A tryptophan in a surface loop is the only aromatic residue at the site considered here, where it keeps company with a leucine, two glycines and several charged side chains. The site belongs to UPF0235 protein TVD_06975 from Gammaproteobacteria, the target of a helical minibinder of 73 residues. All structures and binding outcomes described here are computed predictions, and none comes from an assay.

Target sequence: MGRLKVKVAPGSKRNAIGGWMGDTLKLKVQAPPEKGRANAAVIELLAAELGCSKSAVQVVAGATSRSKTVVVEGWSEAELHRALSS

Starting binder sequence: SEEDEIERELAIVDRMMREVFQMLMANAARKAARGAGAEETEEEARERRSLTRMRAMLVDRKHMLRRMLAALQ

Predicted complex (target, then binder):
């Protein structure tokens, strides 16, 4: 399963993928910094983008931080970078 | 409209990506059902490679369709 480093940007108008900053993917979320809501938005956004189930996407580090580590079942790290780059 | 057509194509691509994901998970589950540490069969490997290639093509198509939408703004 592939790993992603993500950085959550606050105050967005909508949930969106914000591009790469080095090896870290910027994610824009509307949700306030409440722990469960931001993580849920990250999971939902990535699952929709990758066409996988929400259960395949897990926040494994940084649950209370804007800097999070996510793992995705069924995707390699290289495939994730390709799929999320454009 | 051209925008509507592209949105319909995006929906098809998203649906196909979900189907490919389900097939990849089923492929992995069949291997796992043969026990921890089971080796992938030739058939399973061929299927996994074919599905992974199809997913890469769908990703490329999705990005192309999104660029087309952005150009119509």
């Amino acid at each position: 399963m592939g790993r992603l480093k993500v950085k959550v940007a606050p105050g967005s108008k909508r949930n969106a993928i914000g591009g790469w900053m080095g090896d870290t993917l910027k994610l824009k979320v509307q949700a306030p910094p409440e722990k469960g809501r931001a993580n849920a938005a990250v999971i939902e956004l990535l699952a929709a983008e990758l066409g996988c189930s929400k259960s395949a996407v897990q926040v494994v580090a940084g649950a209370t931080s804007r800097s999070k580590t996510v793992v995705v079942e069924g995707w390699s790290e290289a495939e994730l970078h390709r799929a999320l780059s454009s | 409209s051209e925008e509507d057509e592209i949105e319909r194509e995006l929906a098809i691509v998203d649906r196909m990506m979900r189907e490919v994901f389900q097939m990849l998970m089923a492929n992995a589950a069949r291997k796992a059902a043969r026990g921890a540490g089971a080796e992938e069969t030739e058939e399973e490997a061929r299927e996994r490679r074919s599905l992974t290639r199809m997913r890469a093509m769908l990703v490329d198509r999705k990005h192309m369709l999104r660029r087309m939408l952005a150009a119509l703004q």

Two binder helices face the target at the outset. The first presents Met17, Arg18, Phe21 and Met25, and the second Arg55, Val59, Asp60, Lys62, His63 and Arg66. Each round makes one mutation in the reference, meaning the best design so far, and is judged against it.

## Round 1: F21W

With F21W, the modelled complex seems far more loosely bound. In the starting design, Phe21 on the binder's first helix rests against target Cys52 and Ala56. Tryptophan is also aromatic, but the variant has no reliable placement on the target, perhaps because the double ring is too large for this spot. Phe21 stays.

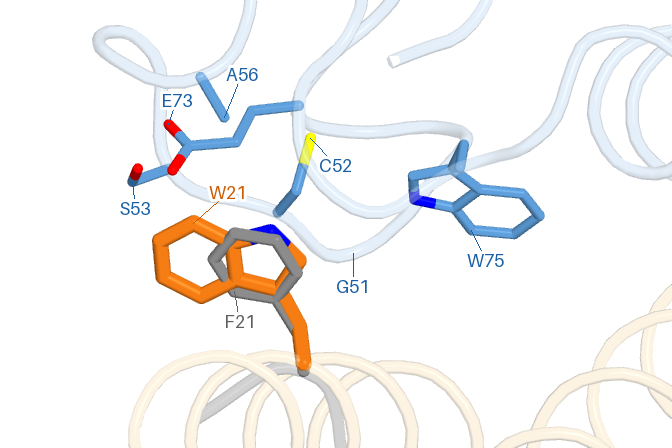
F21W overlaid on the starting pose, with the old side chain in gray, the new one in orange and target residues, including Cys52 and Ala56, in blue. The close-ups each come from a single predicted structure, whose polar contacts are dashed; the text counts only contacts that most of the models share.

## Round 2: A56Q

As a result of A56Q, much of the predicted affinity toward the target is lost. Binder Ala56, on the second helix, only grazes target Arg82, and with glutamine there the binding mode becomes uncertain. A position that makes little contact may still lack room for a longer polar side chain. The mutation is dropped.

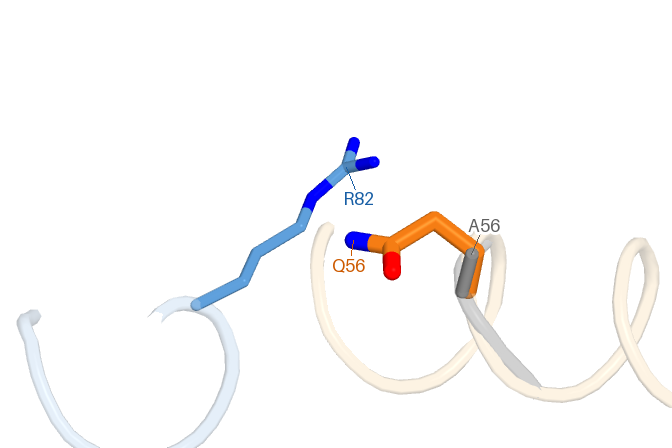
A56Q overlaid on the starting pose beside target Arg82.

## Round 3: V59Q

It would seem that V59Q leaves computed affinity for the target much lower. Val59 of the second helix sits against target Ala83, a pairing of small nonpolar side chains. The variant yields no dependable complex, possibly because an amide is costly to bury against a methyl group that offers no hydrogen bond. Valine is kept.

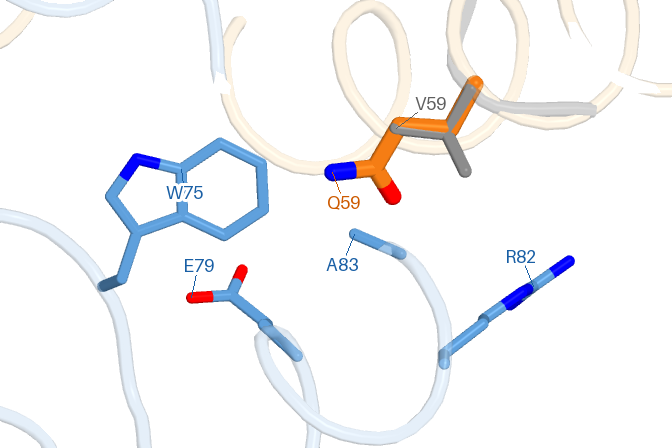
V59Q superimposed on the starting pose near target Trp75, Glu79, Arg82 and Ala83.

## Round 4: D60V

D60V is predicted to weaken binding to the target greatly. Asp60, on the binder's second helix, forms a salt bridge with target Arg82. Valine has no charge to offer the arginine, which plausibly explains why the variant cannot be placed with confidence. The reference is unchanged.

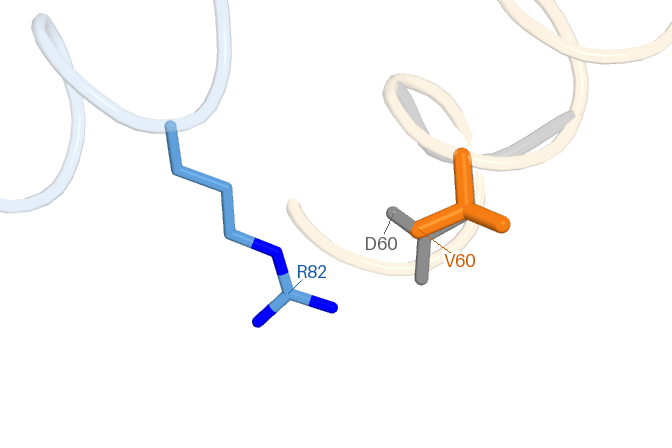
D60V laid over the starting pose next to target Arg82.

## Round 5: R66N

For R66N, predicted affinity is sharply down. Binder Arg66, toward the end of the second helix, pairs with the carboxylate of target Glu49. Asparagine is neutral and much shorter, so it presumably cannot sustain that pairing, and no well-defined complex emerges. Arg66 is retained.

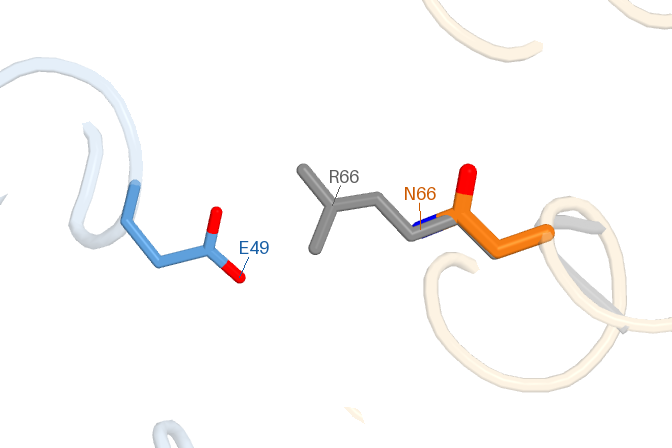
R66N overlaid on the starting pose beside target Glu49.

## Round 6: M17W

With M17W, the complex is expected to be much more loosely bound. Met17 of the first helix lies against target Leu50, where a slender, flexible side chain can adapt to a nonpolar neighbour. The rigid bulk of tryptophan may not fit, although the variant's position is too uncertain to show a specific clash. Methionine stays.

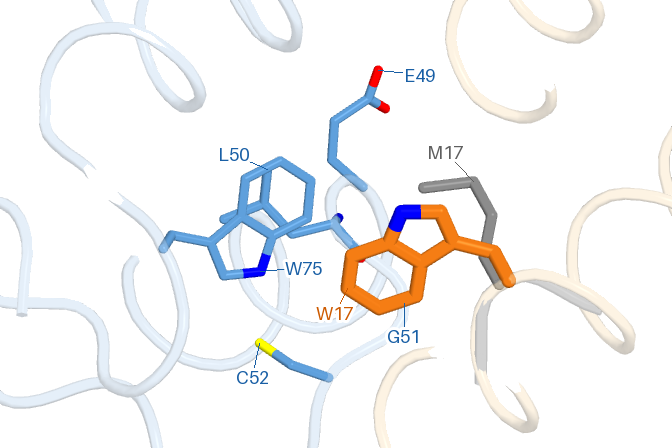
M17W superimposed on the starting pose near target Leu50, Gly51 and Trp75.

## Round 7: R55E

As a result of R55E, a great deal of computed affinity is lost. Arg55, on the binder's second helix, hydrogen-bonds to the backbone of target Gly74, lies against Trp75 and forms a salt bridge with Glu79. Glutamate would put like charges together and remove the hydrogen-bond donor. No trustworthy arrangement is found, and the starting design remains the reference.

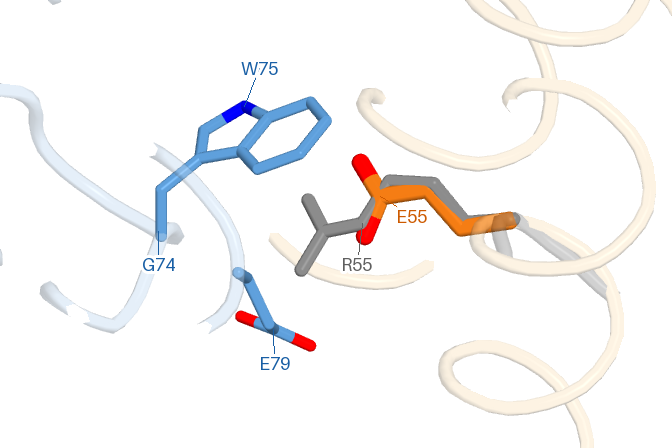
R55E laid over the starting pose with target Gly74, Trp75 and Glu79.

## Round 8: M25K

It would seem that M25K leaves predicted affinity for the target much higher. Met25 of the first helix leans on target Glu73, whereas Lys25 makes no lasting contact with the target. Elsewhere, binder His63 gains a contact with target Ser85.

These contacts do not readily explain so large a gain. Lysine may suit an exposed edge near an acidic residue better than methionine does, even without a stable salt bridge. M25K is carried forward as the new reference.

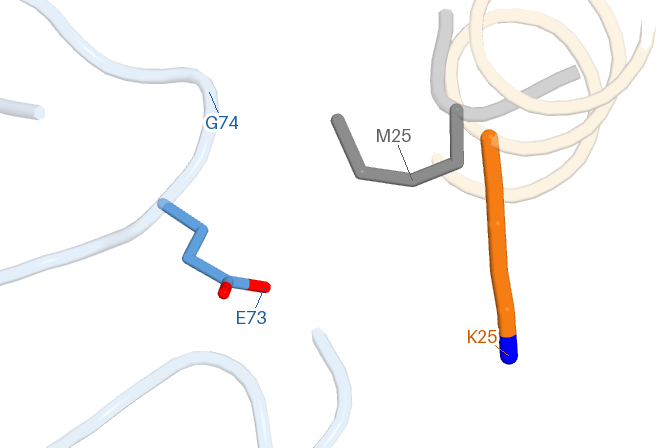
M25K shown with target Glu73 and Gly74.

## Round 9: K62Y

K62Y severely weakens modelled binding to the target. In the reference, Lys62 of the second helix engages target Glu49 through both a backbone hydrogen bond and a salt bridge. Tyrosine replaces a flexible cation with a stiff neutral ring that probably cannot serve both roles, and the binding mode becomes unclear. Lys62 is kept.

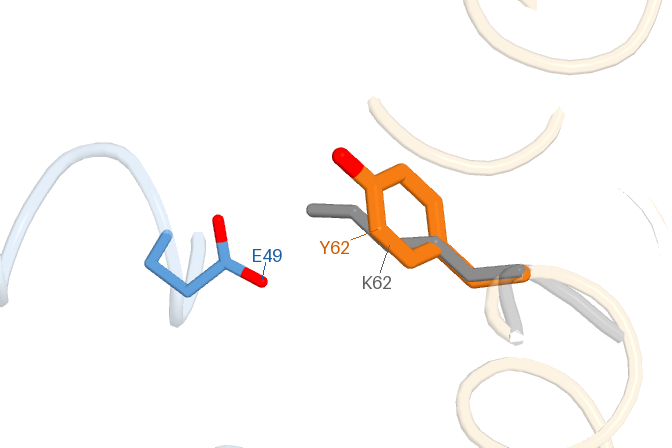
K62Y overlaid on the reference pose beside target Glu49.

## Round 10: R55N

For R55N, expected affinity is far down. Asparagine avoids the charge reversal of R55E and can donate hydrogen bonds, yet this variant also lacks a reliable placement. It probably has neither the reach nor the charge with which binder Arg55 engages target Gly74, Trp75 and Glu79. The mutation is discarded.

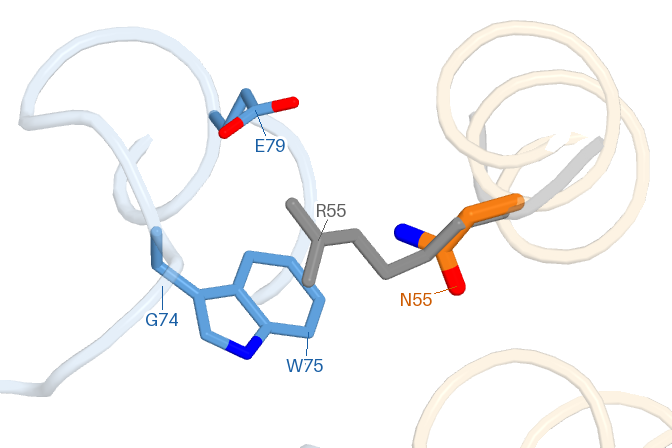
R55N superimposed on the reference pose near target Gly74, Trp75 and Glu79.

## Round 11: R18H

With R18H, the predicted complex seems more loosely bound. Arg18 of the first helix rests on target Gly51, and histidine exchanges that packing for a hydrogen bond to the same residue's backbone. The new bond apparently does not repay the loss of arginine's long side chain or its charge. Arg18 stays.

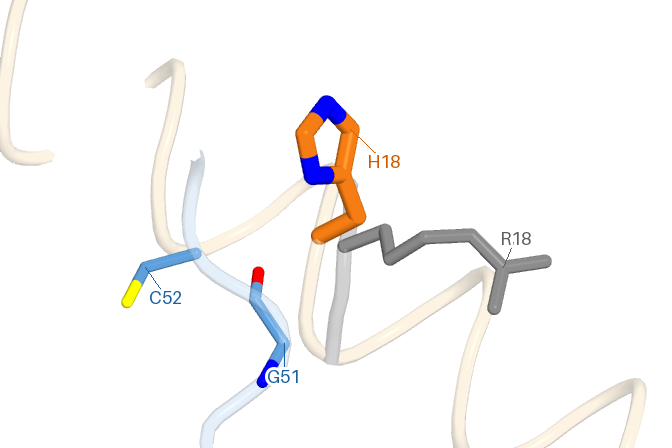
R18H shown with target Gly51 and Cys52.

## Round 12: F21H

As a result of F21H, computed affinity is neither appreciably gained nor lost. In the reference, binder Phe21 touches target Cys52, Ser53 and Ala56. Histidine keeps the Cys52 contact and hydrogen-bonds to both the backbone and the side chain of Ser53, but it gives up target Ala56, while binder His63 parts from target Ser85. The polar gains may simply offset the lost packing. The reference keeps Phe21.

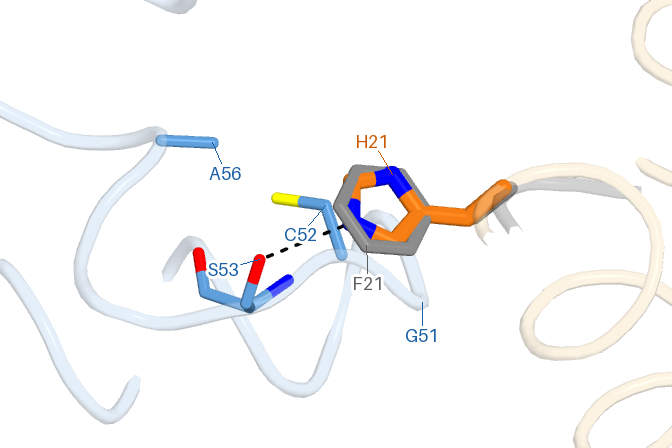
F21H shown with target Gly51, Cys52, Ser53 and Ala56.

## Round 13: R66Y

It would seem that R66Y leaves modelled affinity far lower. Tyrosine reaches further than the asparagine tried here earlier, but it is no more able to replace the salt bridge from binder Arg66 to target Glu49, and again no dependable complex results. Together, the two mutations suggest a need for positive charge. Arginine is retained.

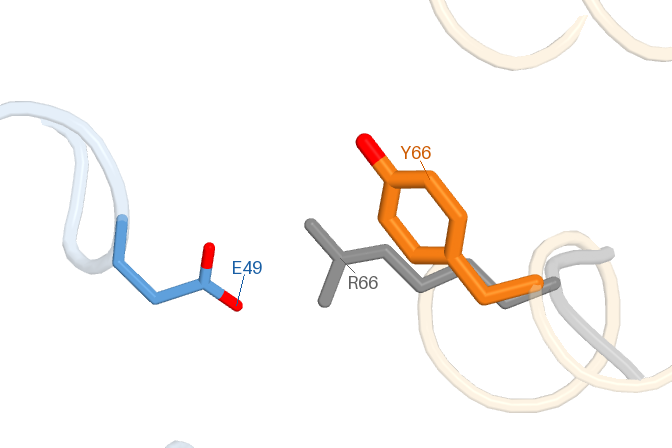
R66Y laid over the reference pose next to target Glu49.

## Round 14: R55H

R55H is expected to weaken binding to the target greatly. A histidine ring could in principle lie against target Trp75, but it is shorter than arginine and mostly uncharged at neutral pH. It therefore seems unlikely to keep the links to target Gly74 and Glu79 as well. The variant's placement is unresolved, and Arg55 stays.

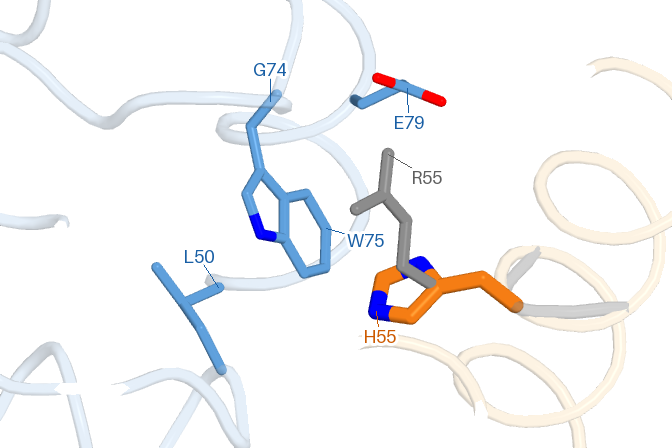
R55H overlaid on the reference pose near target Leu50, Gly74, Trp75 and Glu79.

## Round 15: F21N

For F21N, predicted affinity is up. Where binder Phe21 lies against target Cys52, Ser53 and Ala56, Asn21 hydrogen-bonds to the backbone of Leu50 and Gly51 and nestles against Gly51. Binder Met17 also gains a contact with target Trp75, although His63 loses its contact with target Ser85.

Glycine leaves the backbone accessible, and a small amide seems well suited to it. This reading fits the position's history, with bulky tryptophan faring far worse than phenylalanine and histidine, which bonds to Ser53 instead, only drawing level. F21N joins M25K in the reference.

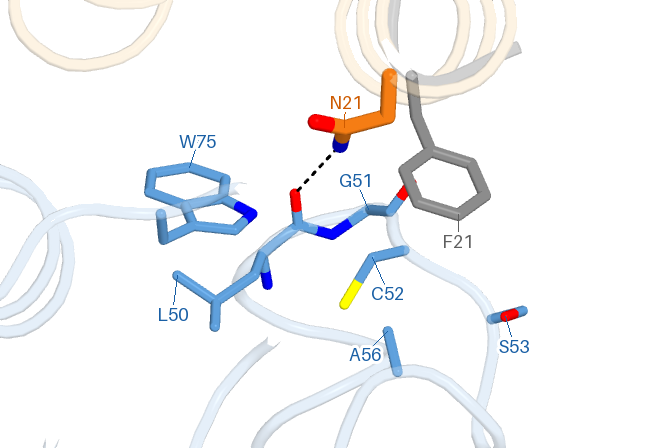
F21N shown with target Leu50, Gly51, Cys52, Ser53, Ala56 and Trp75.

## Round 16: R55Y

With R55Y, the computed complex seems much more loosely bound. Tyrosine offers length, an aromatic face and a hydroxyl group, but no positive charge for target Glu79, and the variant has no convincing binding mode. As with the other replacements of binder Arg55, the likely difficulty is engaging target Gly74, Trp75 and Glu79 at once. The reference stands.

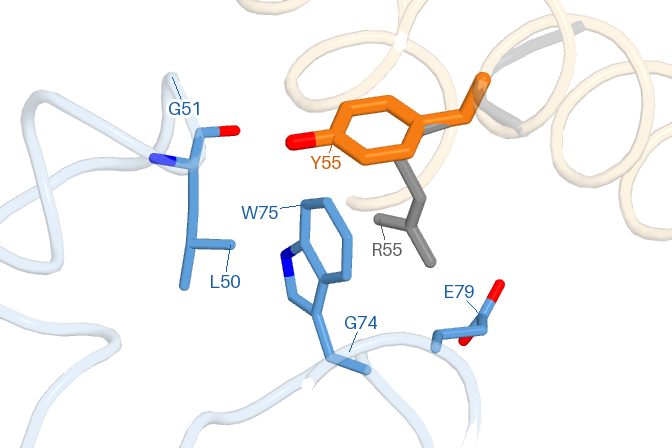
R55Y superimposed on the reference pose, with target residues including Gly74, Trp75 and Glu79.

## Round 17: M17F

As a result of M17F, much predicted affinity is lost. Phenylalanine keeps the contacts that binder Met17 makes with target Leu50 and Trp75 and adds one with Gly51, so the contacts alone do not explain the result. Since tryptophan also fares poorly here, a rigid ring may fit less comfortably than a flexible chain. Met17 is kept.

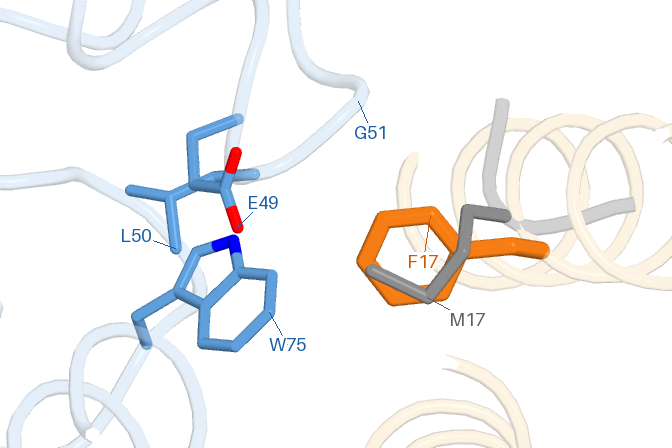
M17F shown with target Glu49, Leu50, Gly51 and Trp75.

## The final design and the target's preferences

The best design overall is M25K/F21N. Its interface is modelled with confidence, and it is predicted to bind far better than the starting design.

Final binder sequence: SEEDEIERELAIVDRMMREVNQMLKANAARKAARGAGAEETEEEARERRSLTRMRAMLVDRKHMLRRMLAALQ

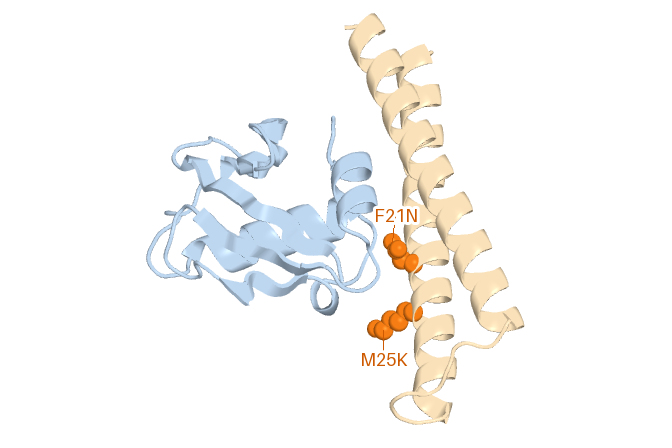
The whole final complex, with the target in pale blue, the binder in pale orange and the side chains changed by M25K/F21N as orange spheres.

The predictions favor a second helix whose charges complement the target's. Binder Arg55 spans target Gly74, Trp75 and Glu79, binder Asp60 pairs with target Arg82, and binder Lys62 and Arg66 converge on target Glu49. Between them, small nonpolar side chains are preferred to glutamine at binder positions 56 and 59, with Val59 fitting against target Arg82 and Ala83. Binder His63 hydrogen-bonds to the Ala83 backbone, though its importance is untested.

On the first helix, the predictions favor a flexible methionine at position 17 against target Leu50 and Trp75, arginine at 18 against Gly51, and a small amide at 21 for the backbone of Leu50 and Gly51. Lysine is preferred to methionine at 25, despite having no steady partner. The changes they argue against are aromatic rings at binder position 17, histidine at 18, tryptophan at 21, and loss of the matching charge at 55, 60, 62 or 66.